Researcher: The target is nitrogen regulatory protein P-II from Spiroplasma.

Target sequence: MEIREKANLLMIYFAKDEEIMTSIQNVIREYMIIDARVFGHGYFKRMEYGILSKSDPIFFSKYLVEKLVTVTNIQGIIENRELSVMINSVDEQKEMHSGKLFTAVAENEMIITLDILKTD

Starting minibinder: SVKELTPKEDIAVLVDEAEEKGDPEIAARRFVNDNNEGFFAALAELLGGERRPLVERLQAAVAEYKRTGESRPLFDALYAIRN

A model of the two together, with the target as the first chain:
Amino acid sequence: MEIREKANLLMIYFAKDEEIMTSIQNVIREYMIIDARVFGHGYFKRMEYGILSKSDPIFFSKYLVEKLVTVTNIQGIIENRELSVMINSVDEQKEMHSGKLFTAVAENEMIITLDILKTD
Amino acid sequence: SVKELTPKEDIAVLVDEAEEKGDPEIAARRFVNDNNEGFFAALAELLGGERRPLVERLQAAVAEYKRTGESRPLFDALYAIRN
Repeated sequence: MEIREKANLLMIYFAKDEEIMTSIQNVIREYMIIDARVFGHGYFKRMEYGILSKSDPIFFSKYLVEKLVTVTNIQGIIENRELSVMINSVDEQKEMHSGKLFTAVAENEMIITLDILKTD
Repeated sequence: SVKELTPKEDIAVLVDEAEEKGDPEIAARRFVNDNNEGFFAALAELLGGERRPLVERLQAAVAEYKRTGESRPLFDALYAIRN
């Protein structure tokens, strides 16, 4: 994993086989990030995502996908140091997988950008 | 493959990653960020009455983690459910 800073942006360059969510959480701690916007796209070879299946109380049905996934949209927020990421994706059988991202392993090198919000 | 995870299997994924990397904070932080009141209800239903103390231990460990930031007790509670 390599990190490049450009103004308010922190660009995270993931290597193949790196786990995305844990890596971003480590960056949050190391860079003392409180609030940020998260965005990117890429390819995963494995991911866990969920959909809201009950709302009182809130419960996510979680799915483990162990195949090539094209991730057309990665969007999230870091709020009070807490990461939340939503994705749109399609697998190699053209089935859609969209929802809240819990874990993901990069298939190829990919970039996720943090747009760091000023903290006081 | 595409598989829907039970609450117990979800916990196992977190525990296994934390053990592989030697960092209990990975499991603790991920569990608190990713799970909520509905997860505990689903877990309790899955495990049944005899294993209710494990769910209660986990709930207490989450509350303590939020208060102190200590990840080891929360990881140990997750580990107990995985096994």

Modeller: All structures and binding outcomes here are computed predictions, and none has been measured.

Researcher: The first round is R29Q. The binder's Arg29 sits on helix 2, near the like charge of the target's own Arg29. Does the mutation improve binding, or is it a liability?

Modeller: Neither; it's predicted to be neutral, so the starting design remains the parent sequence. Gln29 makes no lasting contact with the target. Removing a possible repulsion seems insufficient by itself.

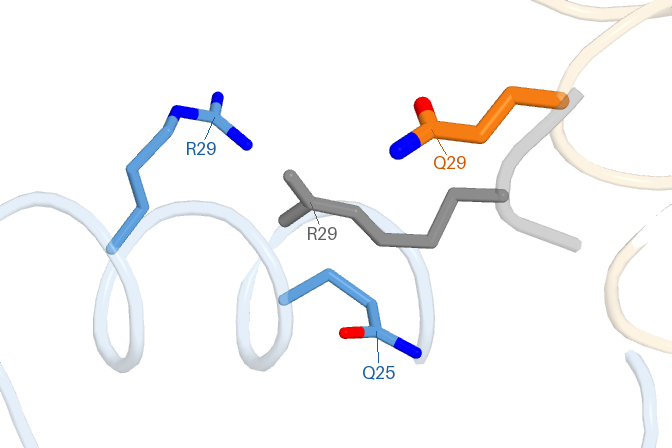
R29Q near target Gln25 and Arg29, with the old side chain gray, the new one orange and target residues blue. Throughout, dashed lines are the polar contacts of just the one model drawn; a bond that most other predictions lack is treated as absent in the text.

Researcher: Also on helix 2, Ile26 has no stable contact, and Arg30 grazes the target's Thr22 and Thr103. How would I26L+R30K change the interaction?

Modeller: The prediction is that it would strengthen it, and both mutations enter the parent sequence. Leu26 brushes target Thr22, while Lys30 hydrogen-bonds to target Thr103 and the backbone of Phe102. Lysine may place its charged tip better for those bonds, though the two mutations' effects can't be separated.

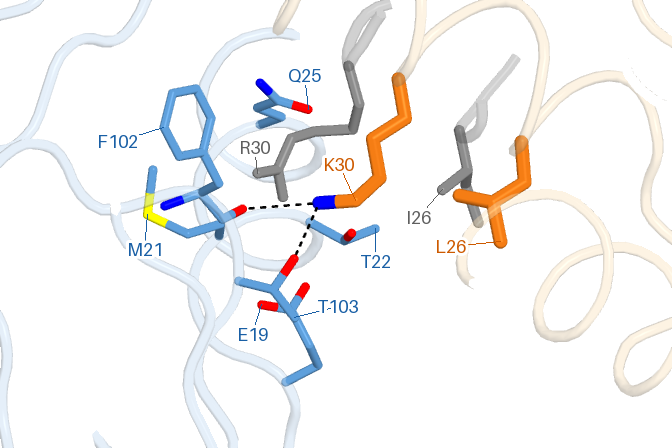
I26L+R30K with target Glu19, Met21, Thr22, Gln25, Phe102 and Thr103.

Researcher: Glu17 on helix 1 has no regular partner, and the binder's Arg29 still faces the target's Arg29. Is E17L+R29Q a gain, a loss or neutral for binding?

Modeller: A predicted gain, and both are kept. Leu17 packs against target Glu19 and Thr22, and Gln29 skims target Arg29, which now forms a salt bridge with binder Asp23. Binder Val2 and Lys21 also pick up target Lys67 and Thr22, respectively. Since R29Q alone is neutral in the starting design, the leucine's packing is the likelier cause, but the two may cooperate.

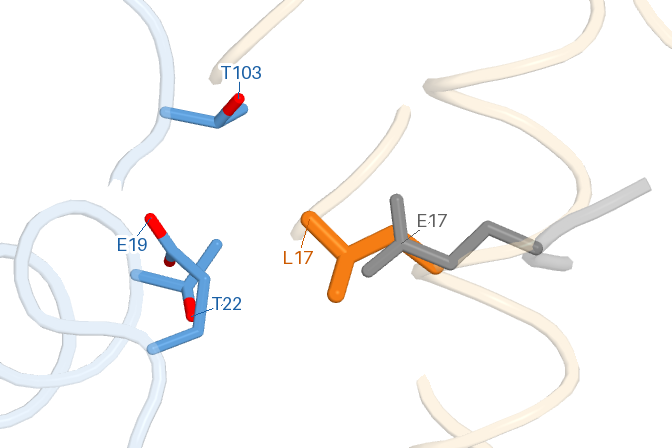
E17L with target Glu19, Thr22 and Thr103.

Researcher: On the binder's strand, Lys3 shares a backbone hydrogen bond with target Leu64, and Glu4 lies against target Tyr63. Does K3R+E4Q help binding or hurt it?

Modeller: It's predicted to hurt, so the parent sequence stands. Arg3 keeps the backbone bond and Gln4 keeps the packing, which leaves the decline unexplained by the contacts.

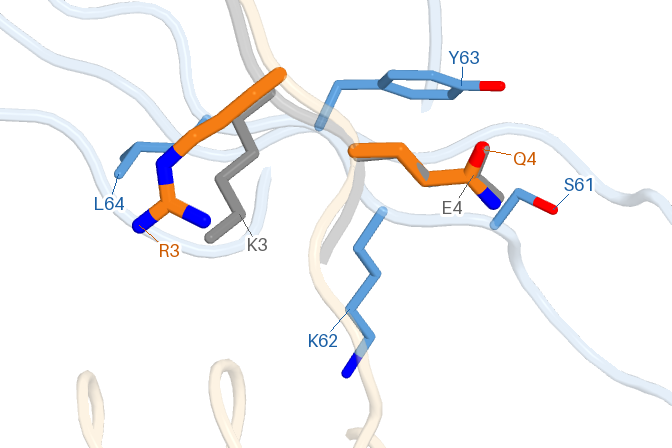
K3R+E4Q with target Ser61, Lys62, Tyr63 and Leu64.

Researcher: K3T+L26F changes that same lysine along with Leu26, which now rests on target Asn26. What would it do to the interaction?

Modeller: It would be expected to weaken it, and the pair is dropped. Thr3 retains the backbone bond. Phe26 settles on target Thr22 and binder Lys30 bonds to target Thr103, but binder Leu17 and Lys21 lose their packing. The larger ring may displace its neighbours, although Thr3 could also contribute.

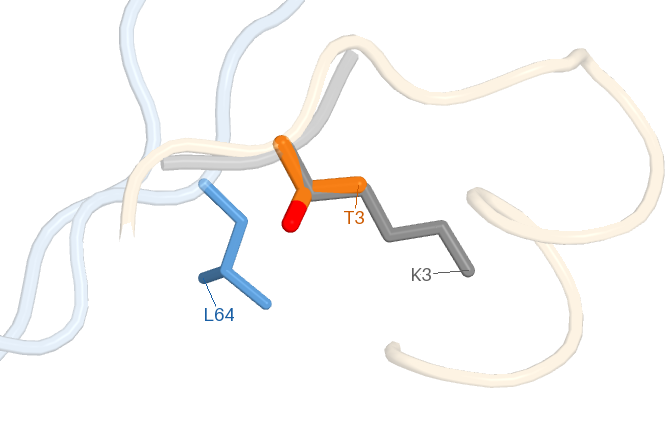
K3T beside target Leu64.

Researcher: Phe39, on helix 3, only just reaches target Phe59. Label F39M as gain, loss or neutral.

Modeller: Neutral in the prediction, so Phe39 stays. Met39 makes the same faint contact, suggesting that the ring matters little here. Binder Leu17 and Lys21 lose their packing, while Leu26, Lys30 and Asp34 find contacts that may compensate.

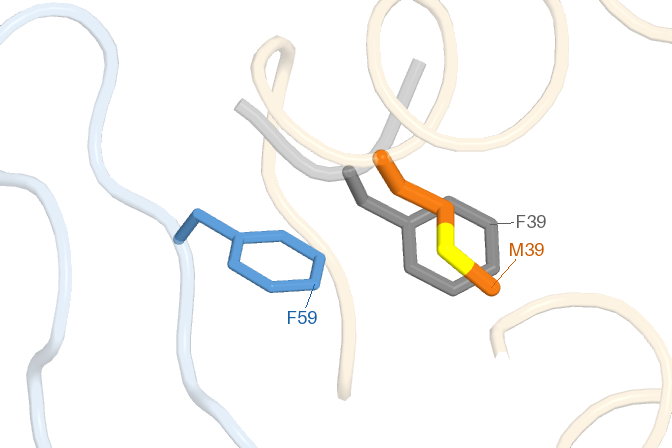
F39M beside target Phe59.

Researcher: On the same helix, Glu37 rests against target Pro57, and Ala42 against target Phe59. Is E37S+A42M an improvement or a liability?

Modeller: A predicted liability, and it isn't kept. Ser37 hardly reaches Pro57, while Met42 still meets Phe59. Binder Pro7 also meets that ring, but Leu17 and Lys21 come away from the target. Shortening one side chain while lengthening another may tilt the binder.

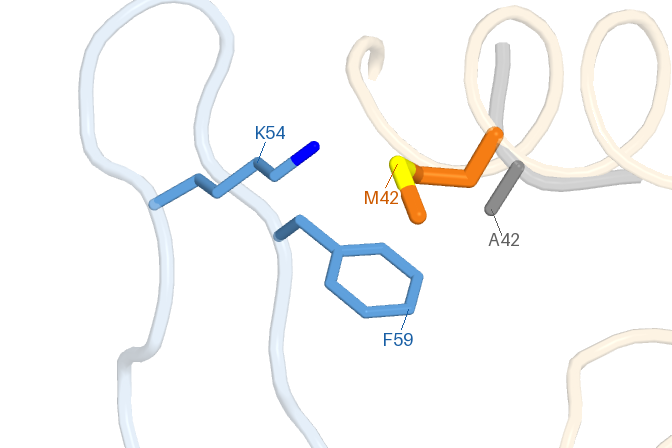
A42M with target Lys54 and Phe59.

Researcher: Binder Lys3 has its backbone bond to target Leu64, and Gln29 lightly touches target Arg29. How would K3A+Q29N affect binding?

Modeller: It would weaken it, as modelled, so the parent sequence is unchanged. Ala3 keeps the backbone bond, and Asn29 grazes target Gln25 instead. Binder Asp23 loses its salt bridge, and Leu17 and Lys21 leave target Thr22. The lost bridge may matter, but neither mutation can be singled out.

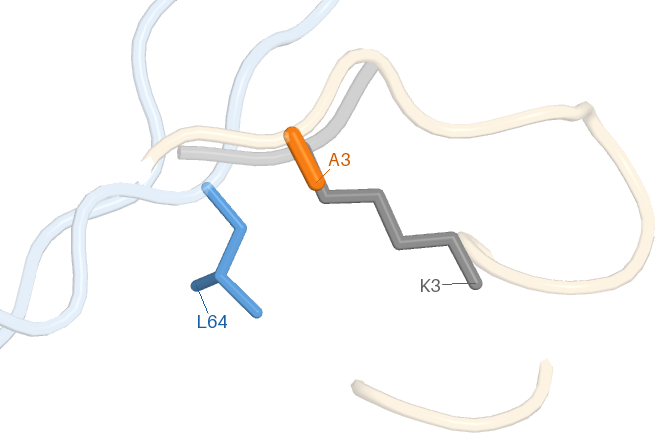
K3A beside target Leu64.

Researcher: The strand's Val2 nestles among target Val65, Lys67 and His97. Leu5, in the following loop, touches target Glu48 and Leu64 and pairs its backbone with Lys62. How would you label V2I+L5D?

Modeller: A large predicted loss, and it is discarded. No reliable bound arrangement emerges, so there are no contacts to read. Aspartate would put a negative charge near Glu48 in place of a hydrophobic side chain, and isoleucine might crowd the valine's site.

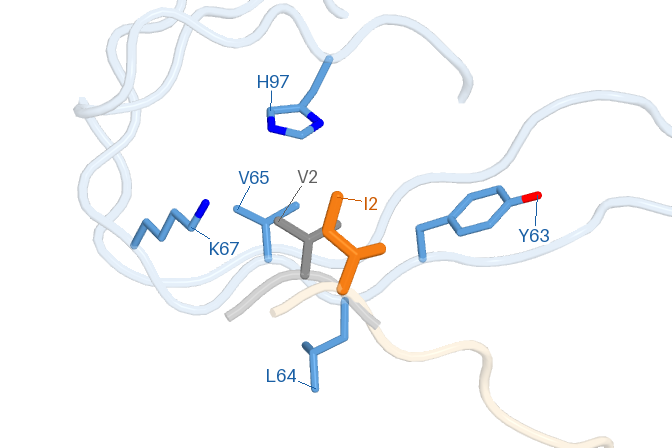
V2I with target Tyr63, Leu64, Val65, Lys67 and His97.

Researcher: K3N+N36W changes the lysine paired with target Leu64 and the loop residue Asn36, which leans on target Ile58. Does it improve binding, or is it a liability?

Modeller: It's predicted to be a severe liability and isn't carried forward. The binder can't be placed with confidence. Tryptophan may be too bulky for that loop, and asparagine tends to suit strands poorly, but both explanations are guesses.

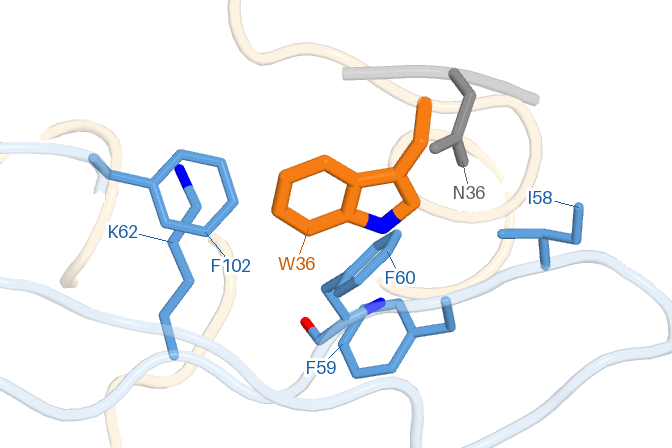
N36W with target Ile58, Phe59, Phe60, Lys62 and Phe102.

Researcher: Lys21 on helix 1 contacts target Thr22, and Asp34 on helix 2 contacts target Phe102. How would K21I+D34E change the interaction?

Modeller: It likely wouldn't change it, going by the prediction, and the parent sequence stays. Ile21 and Glu34 keep the same partners, so both contacts appear to tolerate some variation in side chain.

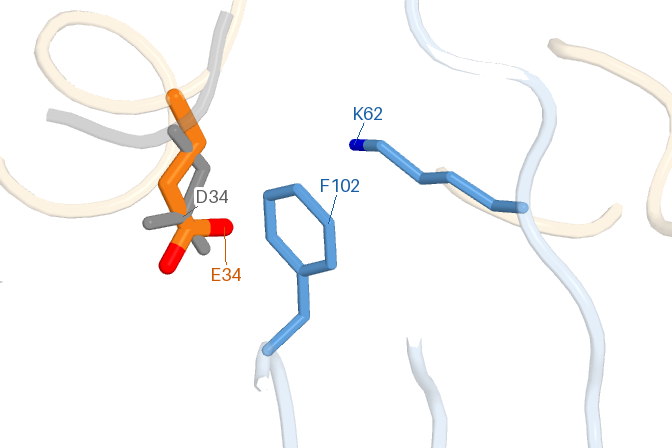
D34E with target Lys62 and Phe102.

Researcher: V2W alone replaces the binder's valine among target Val65, Lys67 and His97. Gain, loss or neutral?

Modeller: A large computed loss, so Val2 remains. Trp2 lies against target Tyr63, Val65 and His97 and hydrogen-bonds to Glu95, but no longer meets Lys67. Farther away, binder Leu17 and Lys21 lose their packing, with Lys21 bonding to the backbone of target Asp17 instead. The big ring probably fits only by shifting the binder, at a cost its new contacts don't repay.

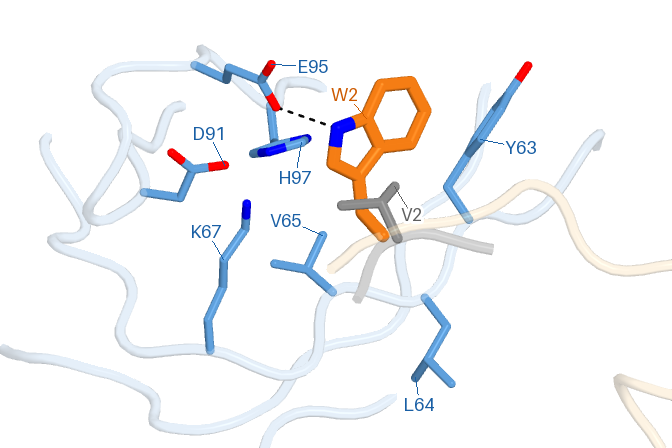
V2W with target Tyr63, Val65, Lys67, Glu95 and His97 among its neighbours.

Researcher: Binder Glu4 lies on target Tyr63, and Asn35, in the loop after helix 2, hydrogen-bonds to target Lys62. Does E4S+N35W help or hurt?

Modeller: It hurts predicted binding badly and is set aside. Ser4 still touches Tyr63, but Trp35 finds no stable partner, and binder Asn36 loses target Ile58. Binder Leu5 does gain packing against Lys62. Disruption of the loop is a plausible cause, though the serine may share responsibility.

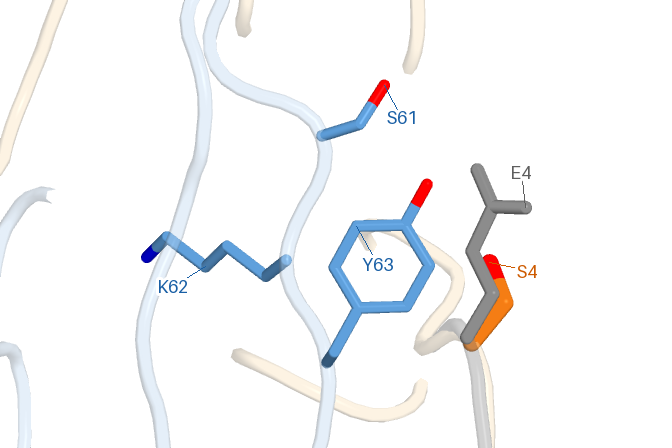
E4S with target Ser61, Lys62 and Tyr63.

Researcher: Asp10 on helix 1 packs against target Lys62 and forms a salt bridge with it, while sitting near the like charge of target Glu48. Binder Ala42 touches target Phe59. What would D10L+A42T do?

Modeller: It would be expected to weaken binding greatly, so neither is kept. The prediction yields no trustworthy complex. Leucine can't form the salt bridge, which may outweigh any relief from Glu48, and the branched threonine may fit poorly against Phe59.

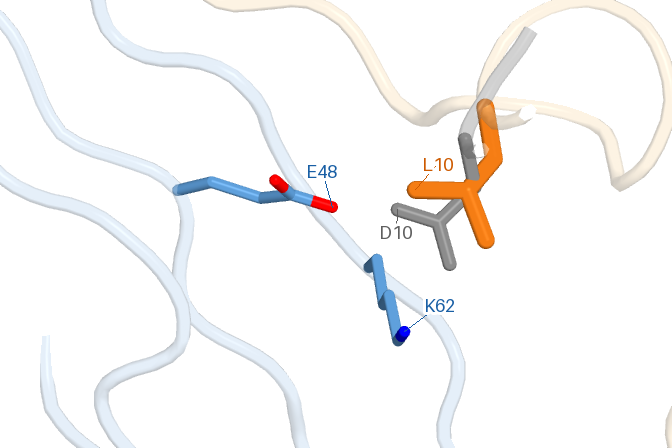
D10L with target Glu48 and Lys62.

Researcher: Ser1 starts the binder's strand, pairing backbones with target Glu66 and also hydrogen-bonding to it separately. Binder Leu26 rests on target Asn26. Which label fits S1E+L26E?

Modeller: Loss, as predicted, and the parent sequence holds. Glu1 keeps only the backbone bond. Glu26 packs against and hydrogen-bonds to target Thr22, but approaches target Glu19. Binder Val2 loses target Lys67, and Leu17 loses its packing. Both new acids sit near target acids, so repulsion is a reasonable inference.

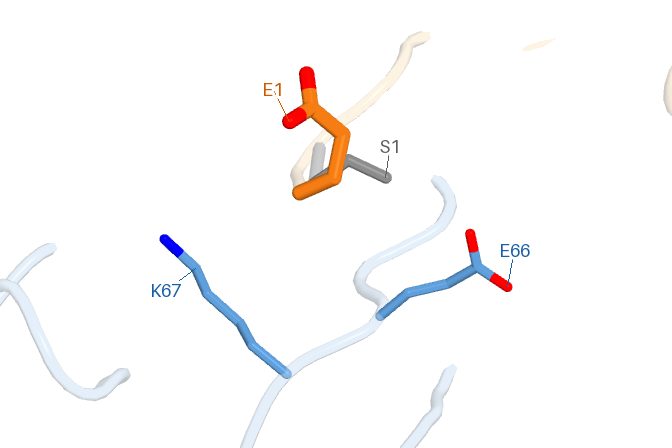
S1E with target Glu66 and Lys67.

Researcher: Leu14, on helix 1, makes no consistent contact with the target. Does L14F improve binding, or is it a liability?

Modeller: It improves predicted binding and joins the parent sequence. Phe14 has no consistent target contact either. Elsewhere, binder Leu26 gains target Gln25, Lys30 gains Thr22 and Asn33 gains Glu82, while binder Leu17 and Lys21 leave Thr22. The effect looks indirect, perhaps through how the binder's helices sit together.

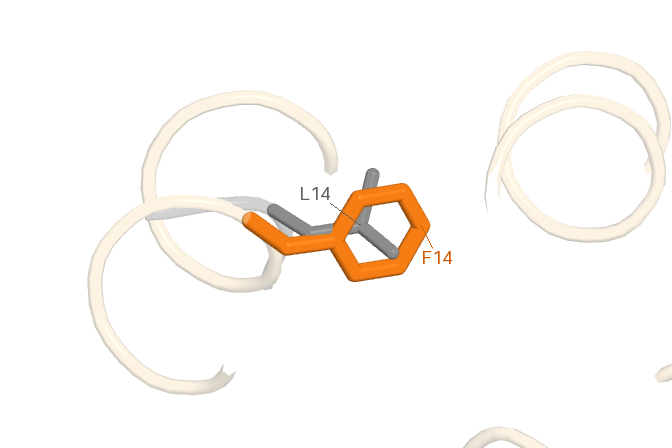
L14F, with no target residue near enough to be drawn.

Researcher: Binder Leu17 now touches target Glu19, and Leu26 spans target Thr22, Gln25 and Asn26. How would L17D+L26R change the interaction?

Modeller: It would weaken it sharply in the prediction, so both leucines stay. Asp17 merely brushes target Arg46, and Arg26 keeps only Asn26. Binder Asp23 loses its salt bridge to target Arg29, while Leu5 and Lys30 lose packing against target Glu48 and Gln25. Although this target helix is polar, leucines may cover the carbon portions of its side chains better than charged residues do.

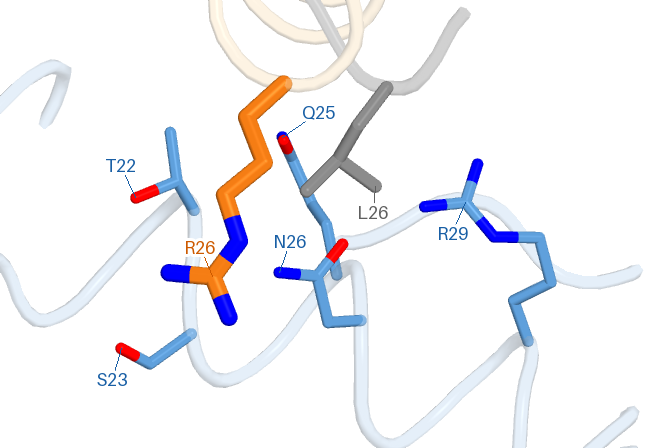
L26R with target Thr22, Ser23, Gln25, Asn26 and Arg29.

Researcher: Ala27, on helix 2, has no lasting target contact. Is A27M a gain, a loss or neutral?

Modeller: A predicted gain, and it is kept. Met27 reaches target Thr22, and binder Lys21 now packs against and hydrogen-bonds to that threonine. Binder Leu26 extends to target Arg29, though Ser1 keeps only its backbone bond to target Glu66. The longer, flexible side chain probably fills space that alanine leaves empty.

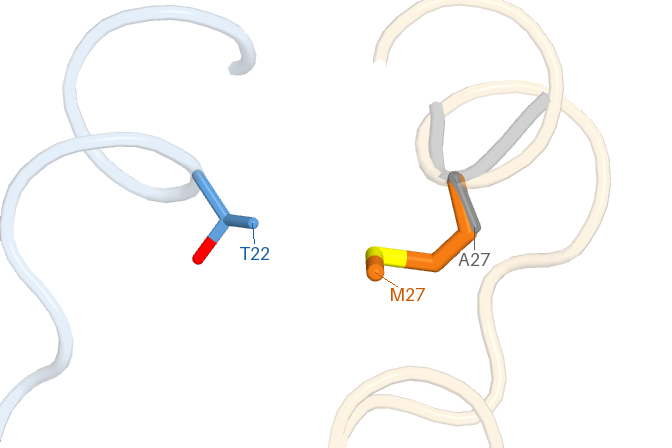
A27M beside target Thr22.

Researcher: Which design is best overall?

Modeller: The one carrying L14F+E17L+I26L+A27M+R29Q+R30K. It is predicted to bind far better than the start, and its interface is modelled with confidence.

Final sequence: SVKELTPKEDIAVFVDLAEEKGDPELMAQKFVNDNNEGFFAALAELLGGERRPLVERLQAAVAEYKRTGESRPLFDALYAIRN

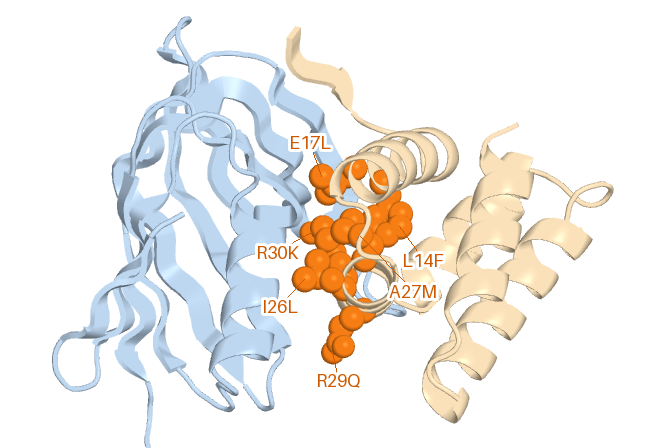
The whole final complex, with the target pale blue, the binder pale orange and side chains that differ from the start as orange spheres.

Researcher: What does this target want from a binder?

Modeller: The predictions favor backbone pairing from binder positions 1, 3 and 5 to target Glu66, Leu64 and Lys62, with a compact valine at 2 and a hydrophobic leucine at 5. They favor keeping the acidic Asp10 and polar Asn35 as partners for target Lys62, and Asn36, Glu37 and a small Ala42 against the target's Pro57 to Phe59.

The gains gather around target Thr22. There the predictions favor nonaromatic hydrophobic side chains at binder positions 17, 26 and 27, Lys30 bonding to the backbone of target Phe102, and Asp23 pairing with target Arg29 near an uncharged Gln29. Binder Phe14 appears to help indirectly, while positions 21, 34 and 39 tolerate the substitutions tried.

They argue most directly against tryptophan at binder position 2. Less certainly, because these mutations come in pairs, they disfavor tryptophan at 35 or 36, acids at 1, 5 or 17, a charge or ring at 26, and losing Asp10. Every variant replacing Lys3 also fares worse, so the predictions favor leaving it alone, even though its modelled contact is through the backbone.